Target, an RNase III domain-containing protein from Rhodotorula (possibly a single domain of it): MDIEERLKALRNKAPSLHFYSHLAKGLATTALTHSSLSATHNNTELARLGEAVSRAVATKALYLAPGPHTGSEYNSLALAFSTKALSPIARDIELDKVLRVGRGTSHVSDEMVSRALVALLGALELASGPDALLTALKELGILKLPEARDDLSDGVHRFSVDGGEVRVEPL

Starting minibinder, 63 residues: SDAKDLTPEEKEARKKEINKEWDKVDDYDEEIERKSNGPTREDAIKLENMVAKARSKQAKLFR

Computed backbone of the complex, before any changes:
Amino acid sequence: MDIEERLKALRNKAPSLHFYSHLAKGLATTALTHSSLSATHNNTELARLGEAVSRAVATKALYLAPGPHTGSEYNSLALAFSTKALSPIARDIELDKVLRVGRGTSHVSDEMVSRALVALLGALELASGPDALLTALKELGILKLPEARDDLSDGVHRFSVDGGEVRVEPL
Amino acid sequence: SDAKDLTPEEKEARKKEINKEWDKVDDYDEEIERKSNGPTREDAIKLENMVAKARSKQAKLFR
């Protein structure tokens, strides 16, 4: 399976993960490359970036949601990016089937597929900016925040963050 | 707007709707890449506008 086939299969399962430009496709290729295939050109650094920018985008979205919010709520948001939270999401979009691994690798672990997912989120932020990333976090169910409504003037409501549920309670 | 959870079927329908927009983007990209002299500046601008439209629609459908 070549890289174009991998990227199309991924986009079909997760439309927000669309990488159309030459730059974006190069970043997505790196995100899909596990260290077992290439020790020097793999997703490890991109995954560090992806986690950091995703947490920043998610934290900003929580801050702007009707509040106030507790430190526990912000800590629960960090758990949304754990291997335990991300690996089912990554497998649901069949990321394990498009991940590029070394010849001796017969099984794609939860760590491998979770790292690739956050690396793709890093690639998306670099190629398409933080708003595209926020949309992907919502589509994938990593982040769920209710929209502000015209009749929500009191400021305190219950929220959910899929994959690491955030609860908002009155102080 | 309203805080409603989508059914799996509604989620799949929204994904299919967005993927139709991405198919148009990819088809146009293939078309302009097949030109004997490659894409013009005007072709590239049209492609970027199609991408921006698709991402705007994503943001609306996955708020």

The site centred on a target loop bearing Pro15, Ser16, His18 and Tyr20, flanked by helical residues including Arg11, Ser128, Ala132 and Glu139. The binder met it with two helices and a short tail. All structures and binding outcomes here are computed predictions, with no experiment behind them. Each step mutated the parent, meaning the best binder up to that point.

## Step 1

Our model estimated that Trp22Tyr/Arg55Leu/Phe62His greatly diminished binding. No reliable complex emerged. In the parent, Trp22 had lain against target Arg11, Pro15 and His18, Arg55 had hydrogen-bonded to target Ser128 and the His18 backbone, and Phe62 had touched target Glu139. Leucine cannot make those side-chain bonds, but the blame could not be divided.

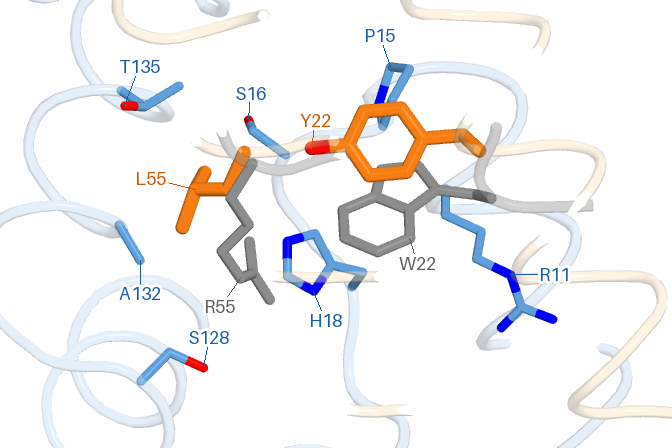
Trp22Tyr and Arg55Leu near target Arg11, Pro15, His18 and Ser128, with old side chains gray, new ones orange and target residues blue. Dashes in these pictures mark polar contacts in a single prediction; some don't hold up in repeat predictions, and the text doesn't count them.

## Step 2

Arg34Ser/Lys57Met probably improved binding, as modelled, and became the parent. Neither helical position had a steady target contact before or after, so any benefit was presumably indirect. Elsewhere, binder Lys15 gained a salt bridge to target Glu139 and binder Val25 reached target Tyr20, while binder Glu48 lost its hydrogen bond to that tyrosine.

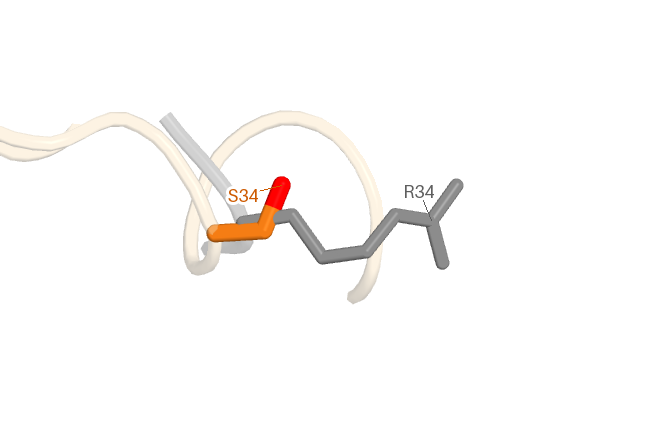
Arg34Ser, with the old binder laid onto the new pose and no target residue close enough to draw.

## Step 3

Val51Tyr/Arg55Glu/Arg63Phe — predicted call: much worse. The variant could not be placed with confidence. On helix 2, Val51 had rested on target Tyr20 and Arg55 had bonded to target Ser128; the terminal Arg63 only grazed target Lys138. Crowding at 51 or the charge reversal at 55 may have been responsible.

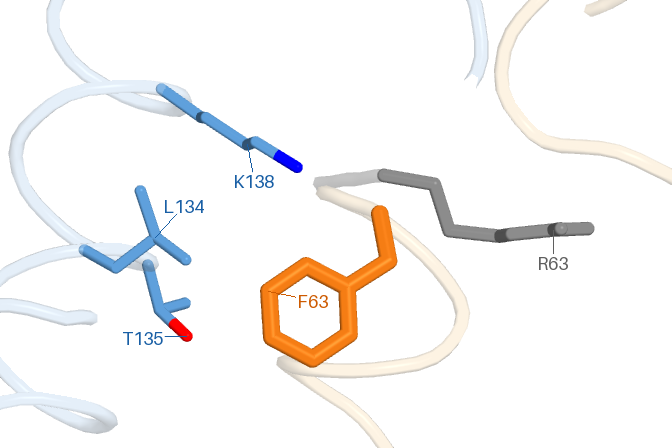
Arg63Phe beside target Leu134, Thr135 and Lys138.

## Step 4

Our model estimated that Asn19Trp/Asp23Gln/Glu33Asp sharply reduced binding, leaving no dependable pose. On helix 1, Asn19 had hydrogen-bonded to target Arg11 and Asp23 had formed a salt bridge with it, whereas Glu33 had no steady partner. A bulky ring and a neutral amide plausibly suited that arginine less well.

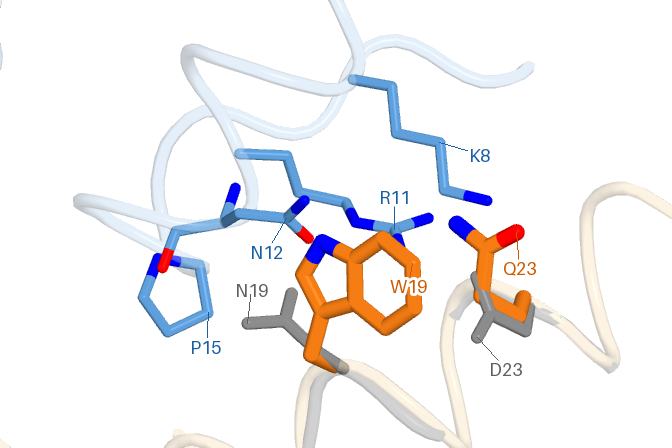
Asn19Trp and Asp23Gln, laid onto the earlier pose, near target Lys8, Arg11, Asn12 and Pro15.

## Step 5

Ile18Val/Arg63Met probably impaired predicted binding severely. The modelled complex became uncertain. Binder Ile18 had leaned on target Pro15, and valine is one carbon shorter; Arg63 had hardly reached target Lys138. These modest contacts did not explain so large a drop.

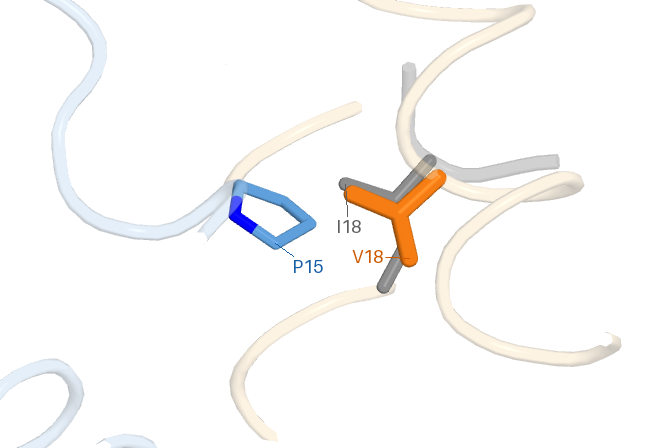
Ile18Val beside target Pro15.

## Step 6

Lys4Asp/Ile18Val/Glu33Asp — predicted call: much worse. No trustworthy pose remained. Lys4, near the binder's N terminus, had paired with target Glu147, which aspartate would tend to repel. However, Ile18Val and Glu33Asp had each appeared in another poor variant, so the charge reversal could not be singled out.

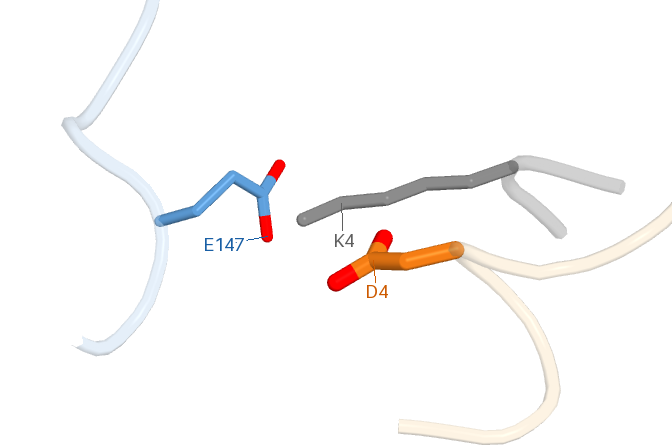
Lys4Asp beside target Glu147.

## Step 7

Our model estimated that Val25Met/Leu47Phe diminished binding. Both positions kept their contact with target Tyr20, and Met25 also reached target His18. Binder Gln58 meanwhile lost its bond to the target Ser16 backbone. The larger side chains may have shifted the fit around the loop.

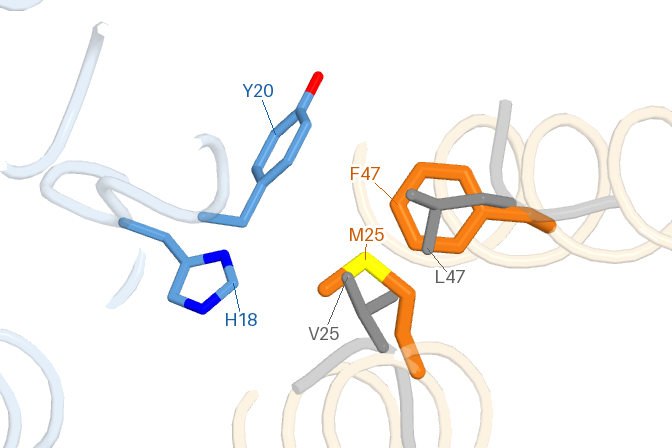
Val25Met and Leu47Phe with target His18 and Tyr20.

## Step 8

Asn19Tyr/Gln58Leu/Phe62Leu probably weakened predicted binding a great deal. No convincing arrangement was found. Asn19 had bonded to target Arg11, Gln58 had bonded to target Ser16, and Phe62 had covered target Pro15, Thr135 and Glu139. The mutations replaced both amides and removed the tail's ring at once, leaving the cause open.

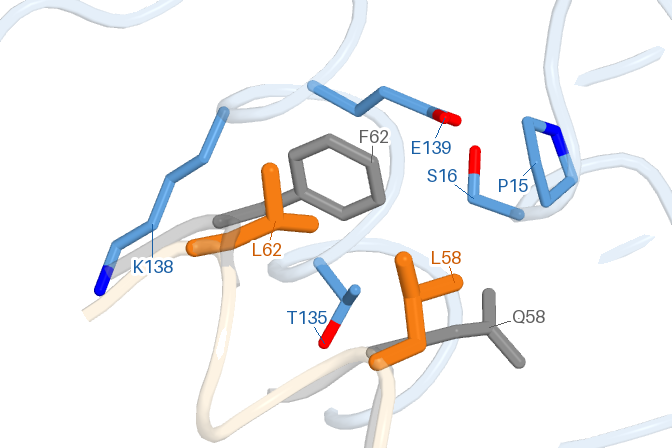
Gln58Leu and Phe62Leu near target Pro15, Ser16, Thr135, Lys138 and Glu139.

## Step 9

Glu21Leu/Glu33Ala/Gln58Leu — predicted call: better. This became the parent. Positions 21 and 33 made no steady target contact in either form. Leu58, on helix 2, traded glutamine's hydrogen bonds for packing against target Pro15 and Ser16, and binder Arg55 picked up a bond to the Ser16 backbone.

Leucine is a reasonable partner for proline's nonpolar ring, though its contribution was not isolated. Its presence here suggested that the loss in step 8 involved position 19 or 62.

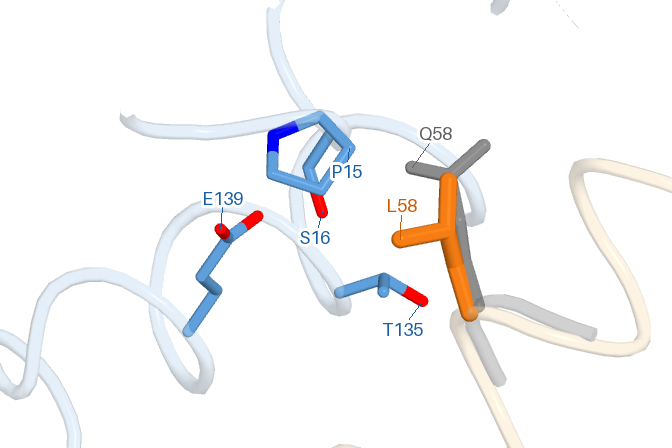
Gln58Leu near target Pro15, Ser16, Thr135 and Glu139.

## Step 10

Our model estimated that Arg55Val/Phe62Asn greatly diminished binding, and gave no reliable pose. Arg55 had bonded to the target's Ser16 and His18 backbones and to Ser128, while lying against Ala132. Valine has neither that reach nor those hydrogen-bond donors. Asparagine also removed the ring that had rested on target Lys138 and Glu139.

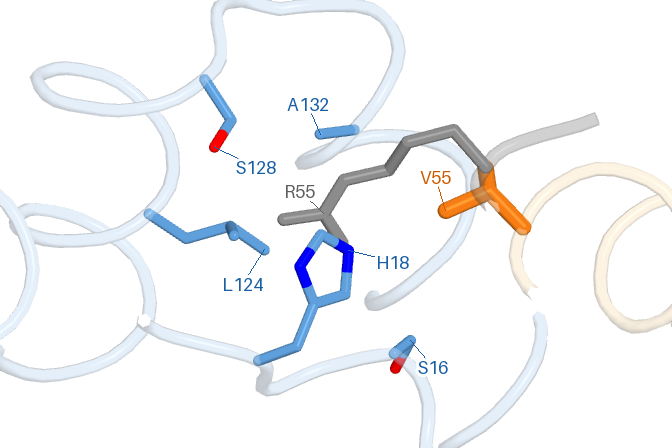
Arg55Val near target Ser16, His18, Leu124, Ser128 and Ala132.

## Step 11

Trp22Asp/Leu47Tyr/Glu48Phe probably impaired predicted binding severely. The binder's position became uncertain. Aspartate could hardly replace the broad face that Trp22 presented to target Arg11, Pro15 and His18. Leu47, against target Tyr20, and Glu48, by now without a steady partner, both became aromatic, which may have added crowding.

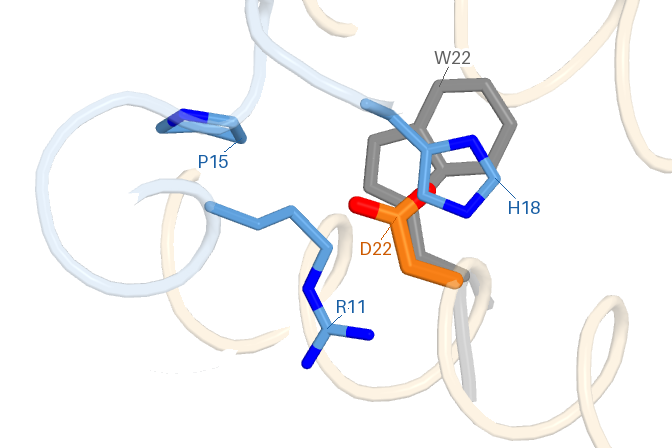
Trp22Asp, laid onto the earlier pose, near target Arg11, Pro15 and His18.

## Step 12

Lys15Arg/Asp23Gly/Phe62Tyr — predicted call: worse. Binder Arg15 kept lysine's contacts with target Lys13, Pro15 and Glu139. Tyr62 stayed on target Glu139, touching Thr135 in place of Lys138. Gly23 gave up the salt bridge to target Arg11, and binder Asn19 lost its hold on that arginine too. This loosening was the likeliest cause, perhaps compounded by glycine's poor helix propensity.

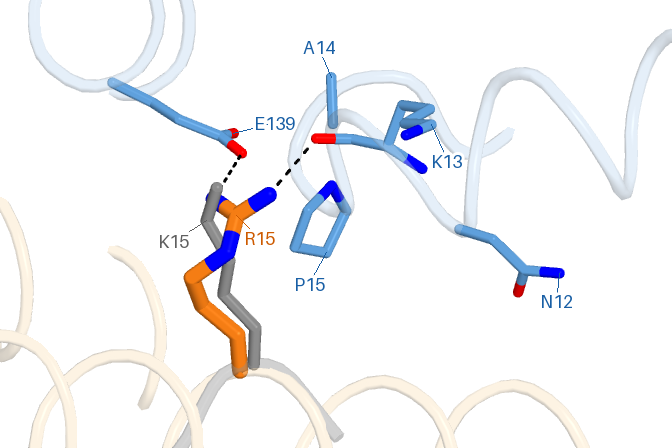
Lys15Arg near target Asn12, Lys13, Ala14, Pro15 and Glu139.

## Step 13

Our model estimated that Arg55Ala/Leu58Gln/Arg63Lys sharply reduced binding. Ala55 lost all of arginine's hydrogen bonds and only brushed target His18. Gln58 kept contact with target Pro15 and bonded to Glu139, while Lys63 remained marginal beside target Lys138. Since earlier parents had carried Gln58, the missing Arg55 was the leading suspect.

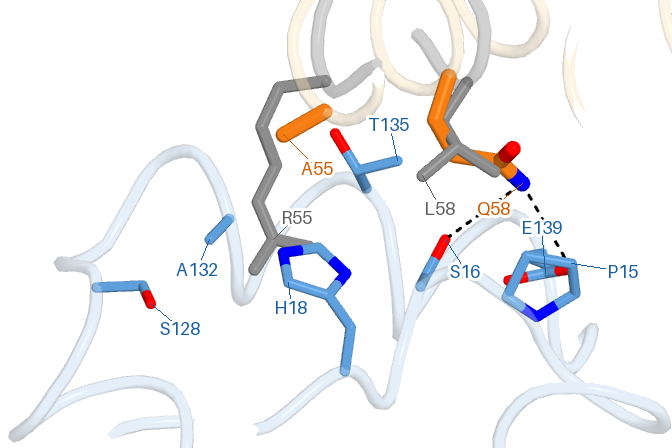
Leu58Gln and Arg55Ala near target Pro15, Ser16, His18, Ser128 and Glu139.

## Step 14

Asp26Pro/Arg63Trp probably cost a great deal of predicted binding. No credible complex formed. Asp26 had linked two target residues, with a salt bridge to Arg11 and a hydrogen bond to His18. Proline offers neither and may have kinked helix 1. Arg63 had little contact to lose, although tryptophan added bulk.

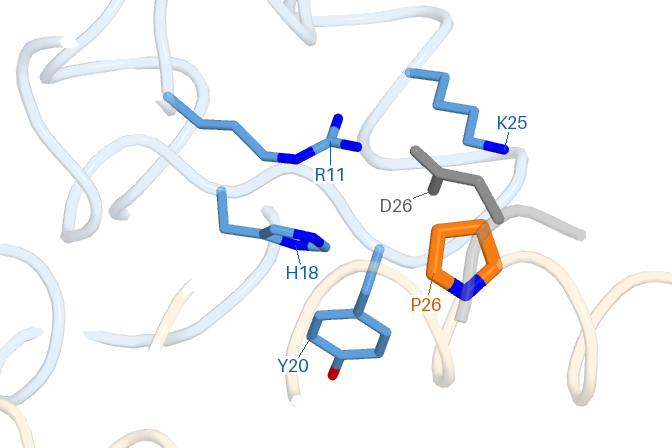
Asp26Pro near target Arg11, His18, Tyr20 and Lys25.

## Step 15

Val25Ala/Val51Pro/Leu58Pro — predicted call: much worse. The pose was unresolved. Binder Val25 had only skimmed target His18, but Val51 had sat on target Tyr20, and Leu58 on target Pro15 and Ser16. Two prolines probably disrupted helix 2, which also carried Arg55.

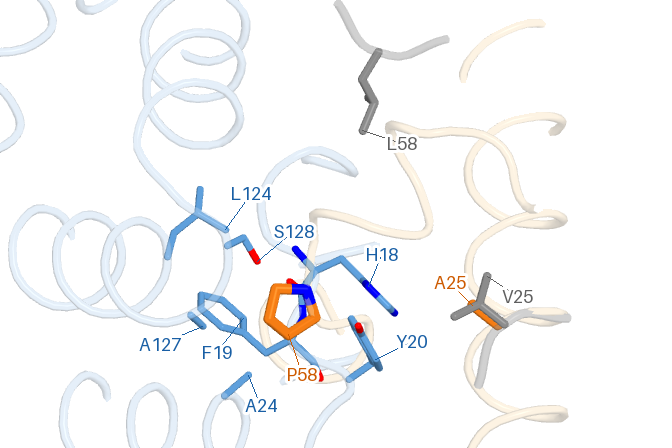
Leu58Pro and Val25Ala, laid onto the earlier pose, with target residues including His18, Phe19, Tyr20 and Ser128.

## Step 16

Our model estimated that Trp22Gln/Asp26Val/Glu48Trp greatly diminished binding, with no dependable pose. Trp22 and Asp26, a helical turn apart, had both engaged target Arg11 and His18. Losing the ring and the carboxylate together plausibly undid that patch. Glu48 had no steady contact to give up.

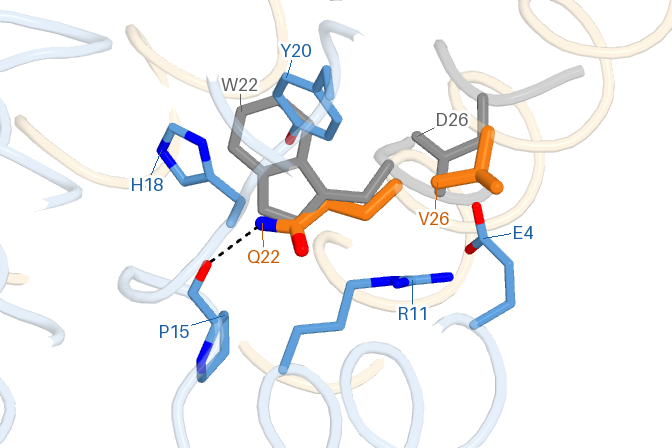
Trp22Gln and Asp26Val near target Glu4, Arg11, Pro15, His18 and Tyr20.

## Step 17

Trp22Tyr/Arg55Gln/Arg63Gln probably impaired binding, as modelled. Tyr22 still lay against target Arg11, Pro15 and His18, but lacked tryptophan's hydrogen bond to the Pro15 backbone. Gln55 made no steady contact, suggesting that a shorter, neutral donor could not stand in for arginine. Gln63, like Arg63, only grazed target Lys138.

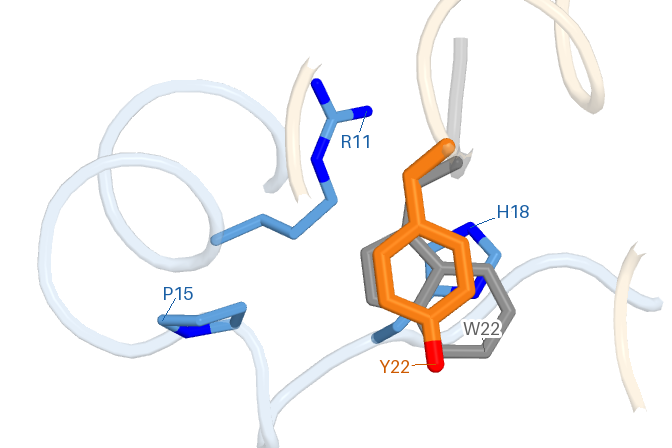
Trp22Tyr with target Arg11, Pro15 and His18.

## Step 18

Lys15Met/Ile18Phe/Arg63Glu — predicted call: much worse. The complex could not be modelled reliably. Binder Lys15 had bonded to the target Lys13 backbone and paired with target Glu139, and methionine can do neither. Positions 18 and 63 had made only faint contacts, with target Pro15 and Lys138 respectively, though added bulk or reversed charge could also have mattered.

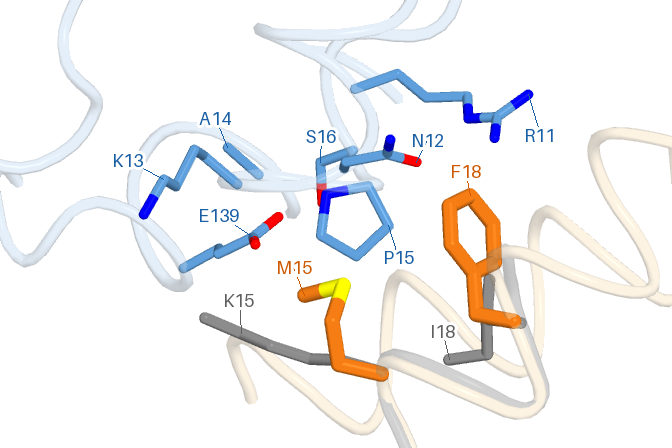
Lys15Met and Ile18Phe, laid onto the earlier pose, near target Arg11, Lys13, Pro15 and Glu139.

## Step 19

Our model estimated that Ala44Gln/Glu48Lys/Arg63Gln boosted binding, and the variant was kept. On helix 2, position 44 remained without a steady partner and Lys48 newly brushed target Tyr20. Gln63 stayed at the fringe of target Lys138. Binder Lys4 lost its salt bridge to target Glu147, and binder Asn19 its bond to the target Arg11 backbone. The contacts did not explain the gain.

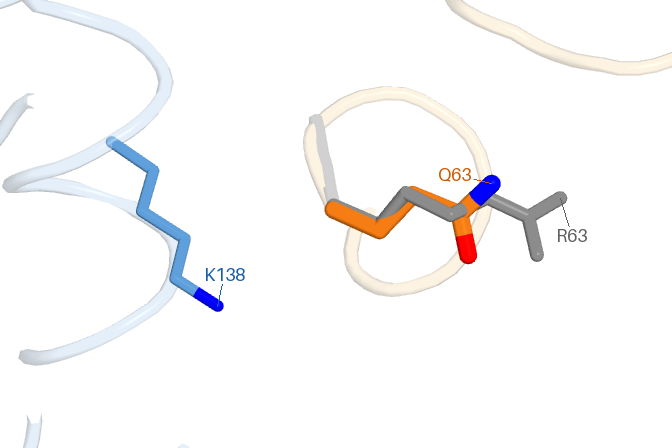
Arg63Gln beside target Lys138.

## What the target wants

The best design combined the mutations of steps 2, 9 and 19: SDAKDLTPEEKEARKKEINKLWDKVDDYDEEIASKSNGPTREDQIKLKNMVAKARSMLAKLFQ

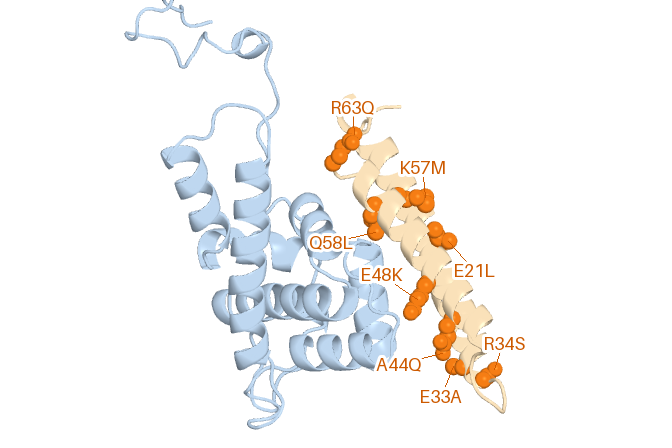
The final complex, with the target pale blue, the binder pale orange and side chains that differ from the start as orange spheres.

This design had a confidently modelled interface and was predicted to bind far better than the start. Most retained mutations lay outside the main contacts, and none was tested alone.

On binder helix 1, the predictions favored a positive side chain at 15 for target Glu139 and the Lys13 backbone, and tryptophan at 22 across target Arg11, Pro15 and His18. They also favored compact polar partners for target Arg11: Asn19, Asp23 and Asp26, the last also bonding to target His18.

On helix 2, they favored arginine at 55, spanning the target's loop backbone and Ser128; every variant that replaced it fared worse. Moderately sized aliphatic residues suited the surrounding surface, with Leu47 and Val51 on target Tyr20 and Leu58 on target Pro15 and Ser16. In the tail, they favored Phe62 against target Thr135 and Glu139.

The predictions argued against removing the acids around target Arg11, shrinking Trp22, putting aromatic residues at binder positions 19, 47 or 51, and placing proline within either helix. Each warning came from mutations made in combination, and even peripheral changes sometimes accompanied large predicted losses.